Designing a nanobody against a Saccharibacteria DUF3052 protein

The target is a DUF3052 domain-containing protein from a Candidatus Saccharibacteria bacterium, and the chain used here may be a single domain of it.

Target sequence: MARYSDKSLVNKLGLKTDMTSMFLHAPDEYYEALGIPVQLSDVKQYEFMHAFFTDKSRMAKEAPILVRNLADKGMLWISWPKKSAQKIVPSDITEQDLRDIFLPLGVVDIKVCAVTDVWSGLKFTWRKK

Starting nanobody (VHH, 126 residues): QVQLVESGGGLVQAGGSLRLSCAASGRSILFLRIGWFRQAQGKEREFVATIEGLSGDTYYTNSVKGRFTISRDDATNTVYLQMNSLKPEDTAIYYCAARPLLTGRVSLAEKDYDYWGQGTQVTVSS

A model of the two together, with the target as the first chain:
């Protein structure tokens, strides 16, 4: 059975095995698609973070905490269900909601991609001055 | 590896109050679901209260609503259970438990908690 390996998910996300990383609220299929063991780091600042949301109000509550724990040159990936997947994973989140919530926190979106068949991802980094 | 240490148990008269503490190490409580369970002698361990690390949302079993309050202090990486209006039926060993927020599934069942403290005895006398 074919894996996600030709354009591996880790390469799409920019995830390296030596990064301090945090994974939050992910579906099981995400961990299968990564194809590597997930190691949870014990740090205050993360070089790679990936969080999954279906509920806009929950995303708004958690976003400040995620950004406060993002390392200086870290990558913050936020995922929400694709419009085509609404019958599978209902959600009230739009792509613009991510920007409305995260941009005021001092980060900027720099990349969008399909993370899985169900989930989109938007990559944020700290805004440069 | 998360480690949990409970404290604050003891003997108290009915109607009294106690405050339990759960000091966590190895991970910020912001990225954990932390809860309290209790086990009375001869009974199965039961859910009491939980707090979501990221959202701060709290959940309580019905028998403690209005009497118990779960809270946290991010600076000391500690979760608290304030127990007021204590009754003899609150007598139990109280356990702190934690689960990483890796999956999106919400669960209050004890089988879904990965880390457990040693427990602290609470005894409520009439």
């Amino acid at each position: 059975m074919a894996r996600y390996s030709d354009k591996s998910l880790v390469n799409k996300l920019g995830l390296k095995t030596d990064m301090t990383s945090m994974f939050l609220h992910a579906p099981d299929e995400y961990y299968e698609a990564l194809g590597i063991p997930v190691q949870l780091s014990d740090v205050k600042q993360y070089e790679f973070m990936h969080a999954f949301f279906t509920d806009k109000s929950r995303m708004a509550k958690e976003a400040p905490i995620l950004v406060r724990n993002l390392a200086d040159k870290g990558m913050l990936w936020i995922s929400w269900p694709k419009k085509s997947a609404q019958k599978i994973v209902p959600s009230d989140i739009t792509e613009q909601d991510l920007r409305d919530i995260f941009l005021p926190l001092g980060v900027v979106d720099i990349k969008v991609c399909a993370v899985t068949d169900v989930w989109s991802g938007l990559k944020f980094t700290w805004r440069k001055k | 590896q998360v480690q949990l240490v409970e404290s604050g148990g003891g003997l108290v008269q009915a109607g009294g109050s106690l405050r339990l503490s759960c000091a966590a190490s190895g991970r910020s409580i912001l990225f954990l679901r932390i809860g309290w369970f209790r086990q009375a002698q001869g009974k199965e361990r039961e859910f009491v209260a939980t707090i979501e690390g990221l959202s701060g949302d709290t959940y309580y079993t019905n028998s403690v609503k209005g009497r118990f309050t779960i809270s946290r202090d991010d600076a000391t990486n500690t979760v608290y259970l304030q127990m007021n209006s204590l009754k003899p039926e609150d007598t139990a060993i109280y356990y702190c438990a934690a689960r990483p927020l890796l999956t999106g599934r919400v669960s209050l069942a004890e089988k879904d908690y990965d880390y457990w403290g040693q427990g602290t005895q609470v005894t409520v006398s009439s």

Residues are numbered sequentially along each chain, not by an antibody scheme. The site on the target combines strand residues (M22, F23, L24, M49), helical residues (D28, Y31, R58, K61, E62, I65, L66, N69) and loop residues (H25, A26, P27, V38, L40, S41, D42, Y46). It offers a broad hydrophobic surface along with several charged groups. All structures and binding effects described here, however plausible, are predicted rather than measured.

In the starting binder's CDR1, R27 lies against target L40, L30 against target I65, and F31 among target M22, L24, Y46, M49 and N69. In CDR2, L54 meets target L24, E62, I65 and L66, while E52 and D57 form salt bridges with target R58 and K61, respectively. Binder R33 also sits near R58, a like charge. CDR3 runs along the target backbone at H25 and A26, reaches target L40, and pairs its R105 with target D28.

Each variant is made from, and compared with, the best design so far, called the parent. All substitutions are in the binder.

1. L30N with T103K ranks far worse than the parent, which is the starting design. L30 in CDR1 rests on target I65, whereas T103 in CDR3 only grazes target H25, A26 and D28. The variant has no reliable placement on the target, so its contacts are unknown. A polar amide may be a poor partner for isoleucine, but the added lysine could also be responsible. Neither substitution is kept.

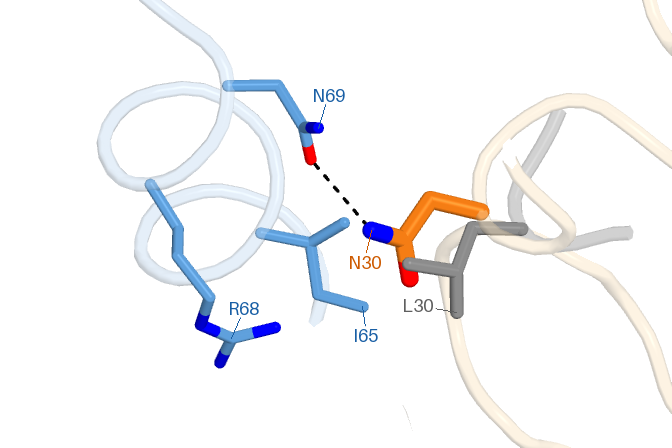
Binder L30N near target I65, R68 and N69, with the old side chain gray, the new one orange and target residues blue. Here and below, any dashes link polar atoms that lie close in one sampled model; a bond that most other predictions lack is treated as absent in the text.

2. With F31Y alone, the design ranks far worse, and the parent stands. This CDR1 phenylalanine nestles among target M22, L24, Y46, M49 and N69. Tyrosine adds only a hydroxyl, but that group needs room and a hydrogen-bond partner. The new ring's position is uncertain, so it is only an inference that this largely nonpolar pocket cannot meet those needs.

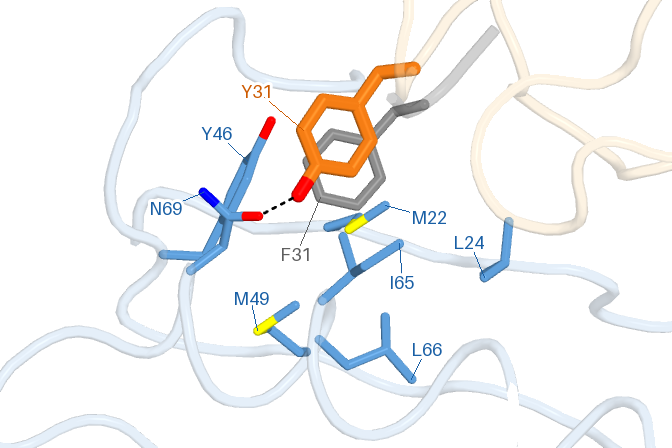
Binder F31Y among target M22, L24, Y46, M49 and N69.

3. D57E ranks worse and is dropped. In the parent, D57 of CDR2 forms a salt bridge with target K61. Glutamate keeps the charge but carries it one methylene farther out, and the variant settles into no dependable pose. Reach and geometry probably matter here as well as charge.

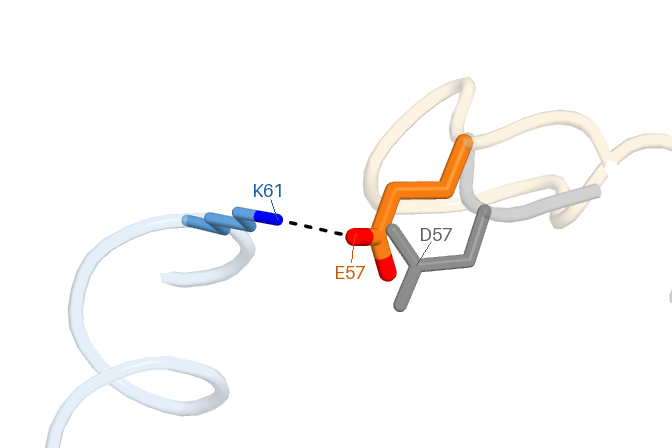
Binder D57E beside target K61.

4. Combining R27K and L102V gives a variant that ranks far worse. R27 in CDR1 leans on target L40. L102 in CDR3 fits against target F23, Y31 and L40, while its backbone hydrogen-bonds to target H25, A26 and Y31. The shorter, beta-branched valine might underfill this space, but the new complex is uncertain and the substitutions cannot be judged separately. The parent is unchanged.

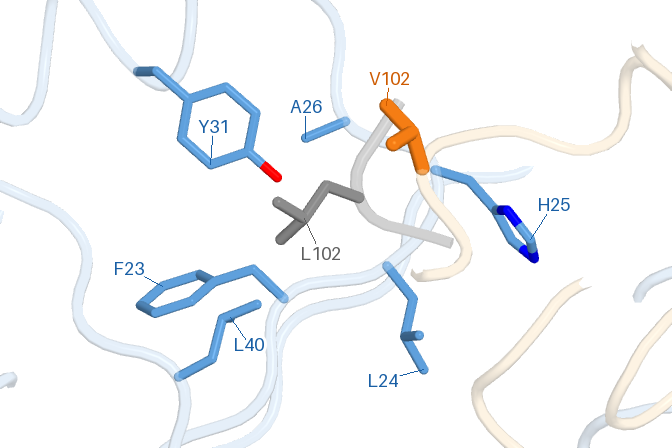
Binder L102V, overlaid on the parent's pose, with target F23, H25, A26, Y31 and L40.

5. The P100A variant ranks worse, so proline stays. P100 in CDR3 contacts target L40, and where the alanine would sit is unclear. Alanine offers less nonpolar surface, which may leave that leucine less well covered.

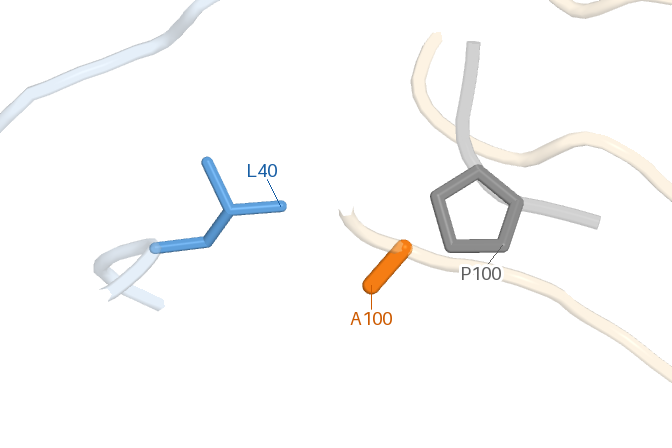
Binder P100A next to target L40.

6. R27K paired with S55T ranks far worse and is discarded. In the parent, R27 touches target L40, and S55 in CDR2 just brushes target K61 and E62. No trustworthy arrangement emerges for the variant. Both variants containing R27K fare badly, which casts suspicion on the lysine, but neither tests it alone.

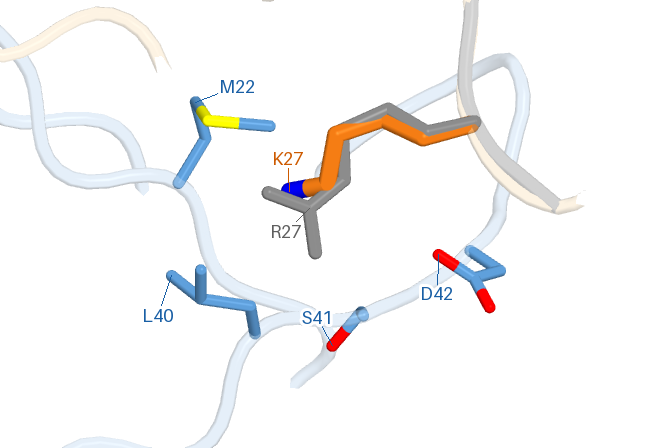
Binder R27K, overlaid on the parent's pose, near target M22, L40, S41 and D42.

7. After L54K, the design ranks far worse, and leucine is retained. L54 in CDR2 is seated against target L24, E62, I65 and L66. One might expect lysine to pair with E62, but the prediction gives no firm pose to support that. The other neighbours are aliphatic, and burying a charge among them is probably costly.

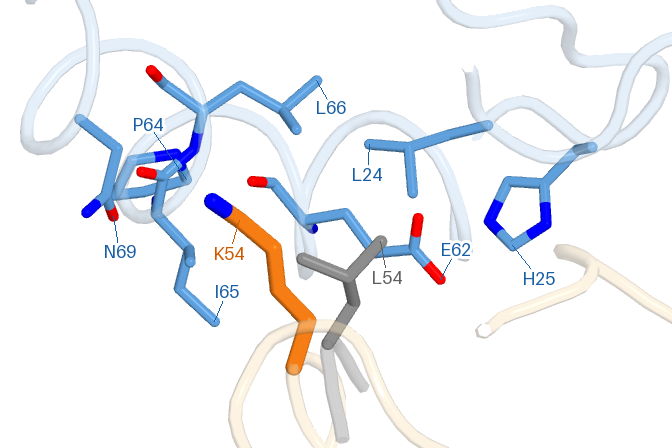
Binder L54K, overlaid on the parent's pose, among target L24, E62, I65 and L66.

8. L30Y and L54R together rank far worse. Both parent leucines touch target I65, so the pair alters CDR1 and CDR2 where they meet the same helix. Arginine may pose the same charge problem as lysine, and tyrosine may be too bulky. With the new contacts unresolved, the blame cannot be divided, and neither is carried forward.

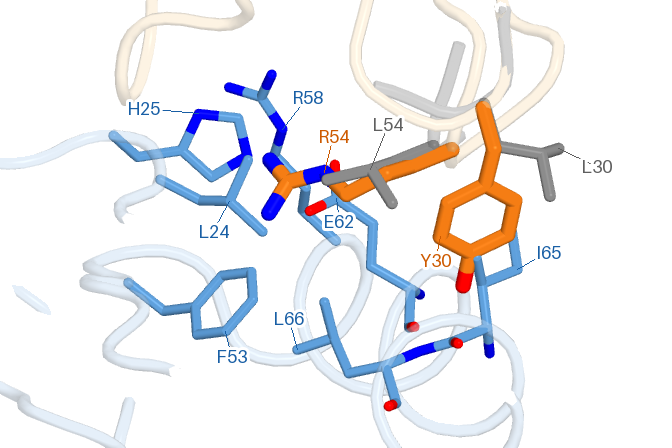
Binder L54R and L30Y, overlaid on the parent's pose, with target L24, R58, E62, I65 and L66.

9. P100L with L102M ranks better and becomes the parent. In CDR3, L100 lies on target L40 as proline did. M102 preserves the backbone hydrogen bonds to target H25, A26 and Y31 and still sits against Y31 and L40, but exchanges contact with target F23 for V38. Elsewhere, binder R27 gains a hydrogen bond to the backbone of target S41. The larger leucine and flexible methionine may fit the patch around V38 and L40 more closely, though neither can be credited alone.

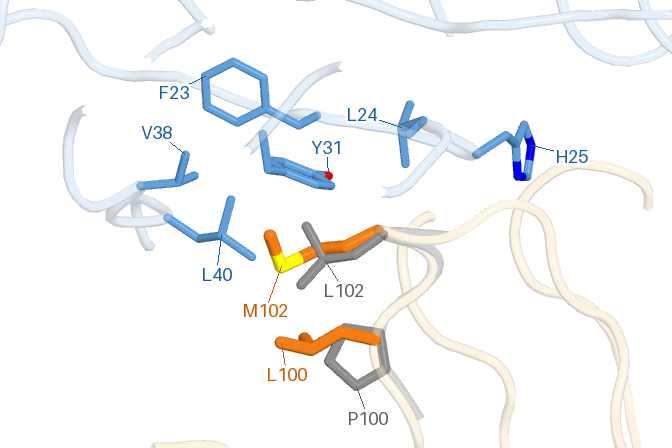
Binder L102M and P100L with target F23, Y31, V38 and L40.

10. G26H plus S55N ranks far worse than the new parent, which stays. G26 in CDR1 makes only glancing contact with target D42, and S55 in CDR2 now rests against target E62. Both substitutions enlarge a small residue, so crowding or a changed loop shape is plausible, but the variant is too poorly placed to tell.

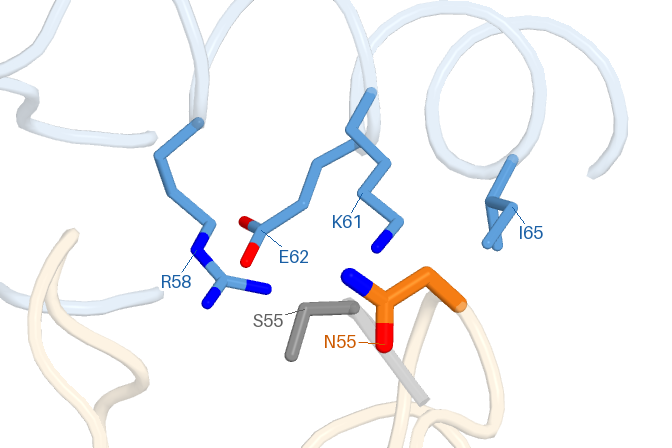
Binder S55N near target R58, K61, E62 and I65.

11. On its own, L30M ranks far worse and is set aside. Methionine is hydrophobic, like the CDR1 leucine that meets target I65, yet no convincing complex results. The contacts do not explain so large a loss. Leucine's compact, branched shape may be what this position needs.

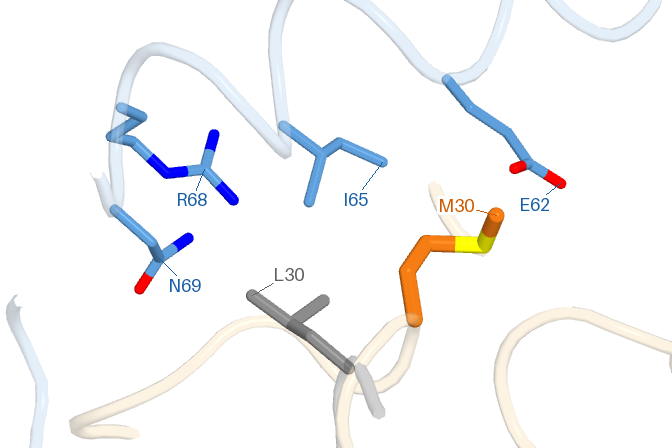
Binder L30M beside target E62, I65, R68 and N69.

12. The design carrying S55D ranks far worse, so serine remains. Because S55 lies against target E62, aspartate would bring two negative charges together if the parent's pose held. Repulsion is a reasonable guess, although the new geometry is unknown. Neutral replacements here also appear in losing pairs, so size may matter too.

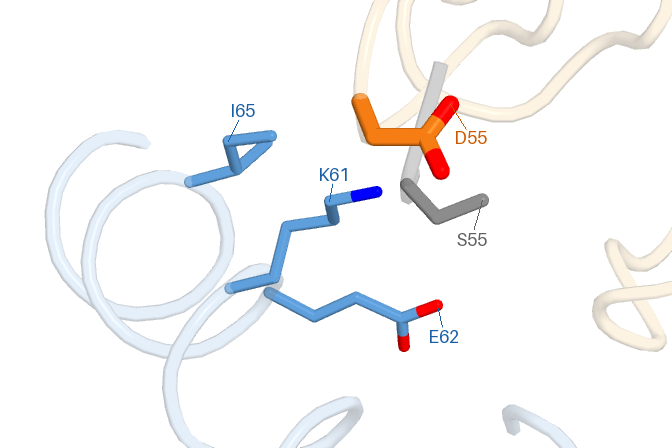
Binder S55D with target K61, E62 and I65.

13. L101Q with M102E ranks far worse, and both are dropped. In the parent's CDR3, L101 lies against target H25 and hydrogen-bonds to it backbone to backbone, while M102 covers target Y31, V38 and L40. The variant's contacts cannot be assigned. Polar residues could in principle keep the backbone bonds, so the likelier cost is in the side chains, perhaps from stripping water off a glutamate on a nonpolar patch.

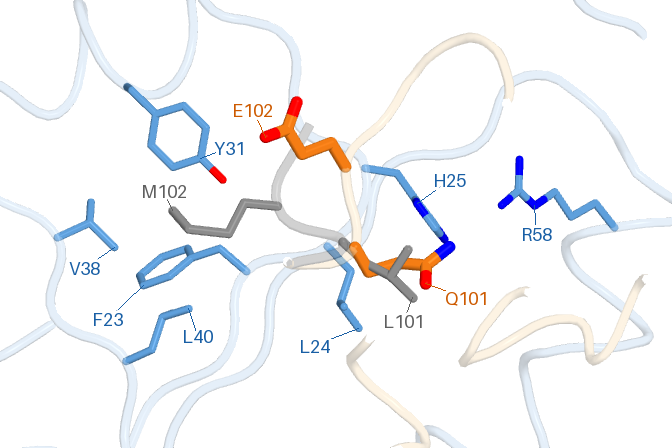
Binder M102E and L101Q, overlaid on the parent's pose, with target H25, Y31, V38 and L40.

14. When S55H is combined with T103D, the variant ranks far worse and is not kept. Histidine puts a ring where the small CDR2 serine meets target E62, and aspartate puts an acid where CDR3 skims target H25, A26 and D28. Either crowding or repulsion from D28 could contribute, and there is no secure structure to distinguish them.

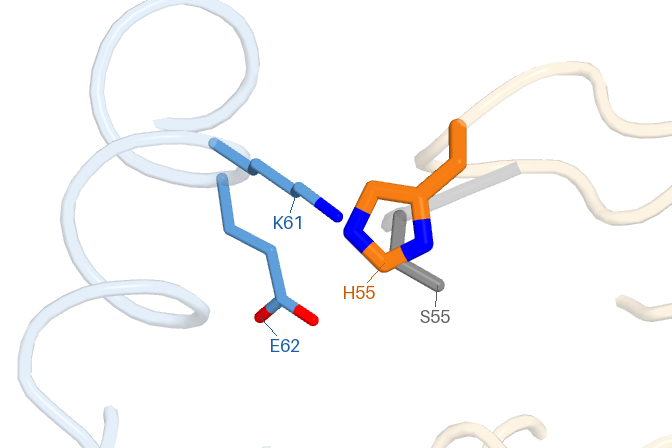
Binder S55H next to target K61 and E62.

15. L101I ranks far worse, leaving the parent in place. The two side chains are isomers, but isoleucine branches right beside the main chain. That may disturb the backbone hydrogen bond or the side-chain contact that L101 makes with target H25. This remains an inference, since the altered CDR3 cannot be located with confidence.

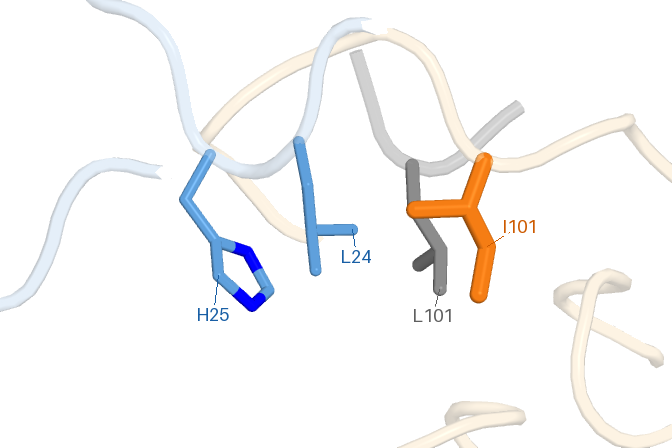
Binder L101I beside target L24 and H25.

16. The pair R27Q and M102I ranks far worse and is discarded. Parent R27 touches target L40 and hydrogen-bonds to the S41 backbone, and M102 extends to target Y31, V38 and L40. The variant yields no clear binding mode. As in variant 4, a beta-branched residue at 102 accompanies a large loss, but again position 27 changes with it.

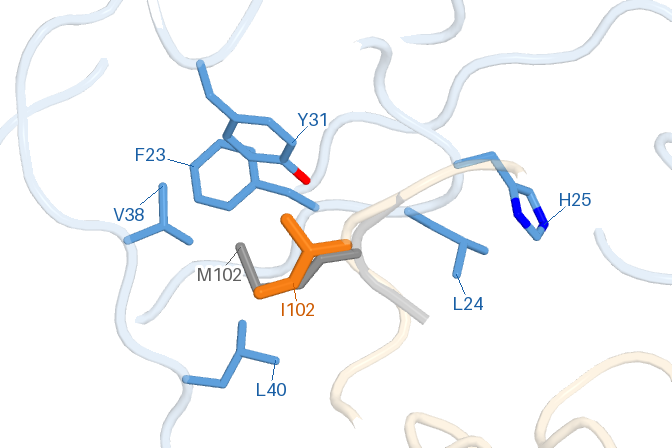
Binder M102I among target F23, H25, Y31, V38 and L40.

17. With R27M, the design ranks better and becomes the parent. This CDR1 residue gives up its contact with target L40 and its hydrogen bond to S41, and settles against target M22. The gain belongs to this single substitution. A nonpolar contact beside the pocket holding binder F31 may be worth more than a hydrogen bond for which water competes.

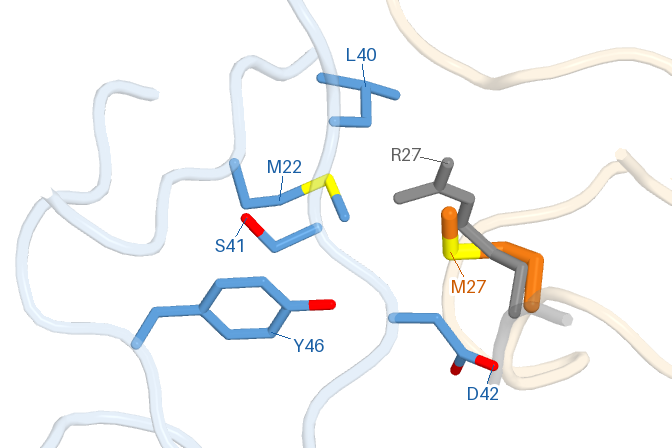
Binder R27M with target M22, L40, S41, D42 and Y46.

18. I34V with G104P ranks better, and both are kept. Position 34 in CDR1 has no lasting contact with the target before or after. In CDR3, G104 shares a backbone hydrogen bond with target A26, and P104 replaces it with packing against target H25. Proline may also stiffen the loop in a suitable shape. The contacts point toward G104P, but an indirect effect of I34V cannot be excluded.

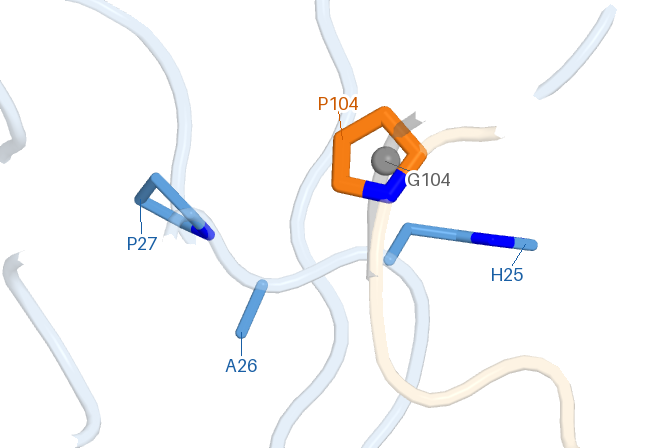
Binder G104P near target H25, A26 and P27.

The best design overall is variant 18, which carries R27M, I34V, P100L, L102M and G104P. It ranks far better than the starting nanobody, and its interface is predicted with confidence.

Final sequence: QVQLVESGGGLVQAGGSLRLSCAASGMSILFLRVGWFRQAQGKEREFVATIEGLSGDTYYTNSVKGRFTISRDDATNTVYLQMNSLKPEDTAIYYCAARLLMTPRVSLAEKDYDYWGQGTQVTVSS

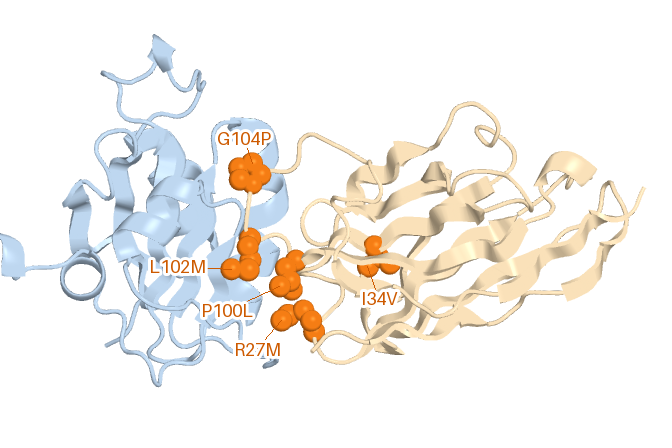
The whole final complex, with the target pale blue, the binder pale orange and side chains that differ from the start as orange spheres.

Against this target, the predictions favor a mostly hydrophobic interface with closely matched shapes. In CDR1, they favor methionine at 27 against target M22, leucine at 30 against target I65, and phenylalanine at 31 in the pocket lined by target M22, L24, Y46 and M49. In CDR2, they favor leucine at 54 on the target's aliphatic patch, a small neutral serine at 55 beside target E62, and aspartate at 57 paired with target K61.

In CDR3, the preferred designs keep the backbone of 101 and 102 hydrogen-bonded to the target loop at H25 and A26, with leucine at 101. Leucine at 100 and methionine at 102, favored as a pair, cover the region of target Y31, V38 and L40. Proline at 104, favored together with valine at 34, lies against target H25.

The predictions disfavor a positive charge at binder position 54, an acid at 55, a hydroxyl on the ring at 31, alanine at 100 and beta-branching at 101. Charged or beta-branched residues at 102 are suspect, though tested only in pairs. Even conservative substitutions such as L30M and D57E rank worse, so predicted binding appears to depend on the length and branching of a side chain as well as its chemical class.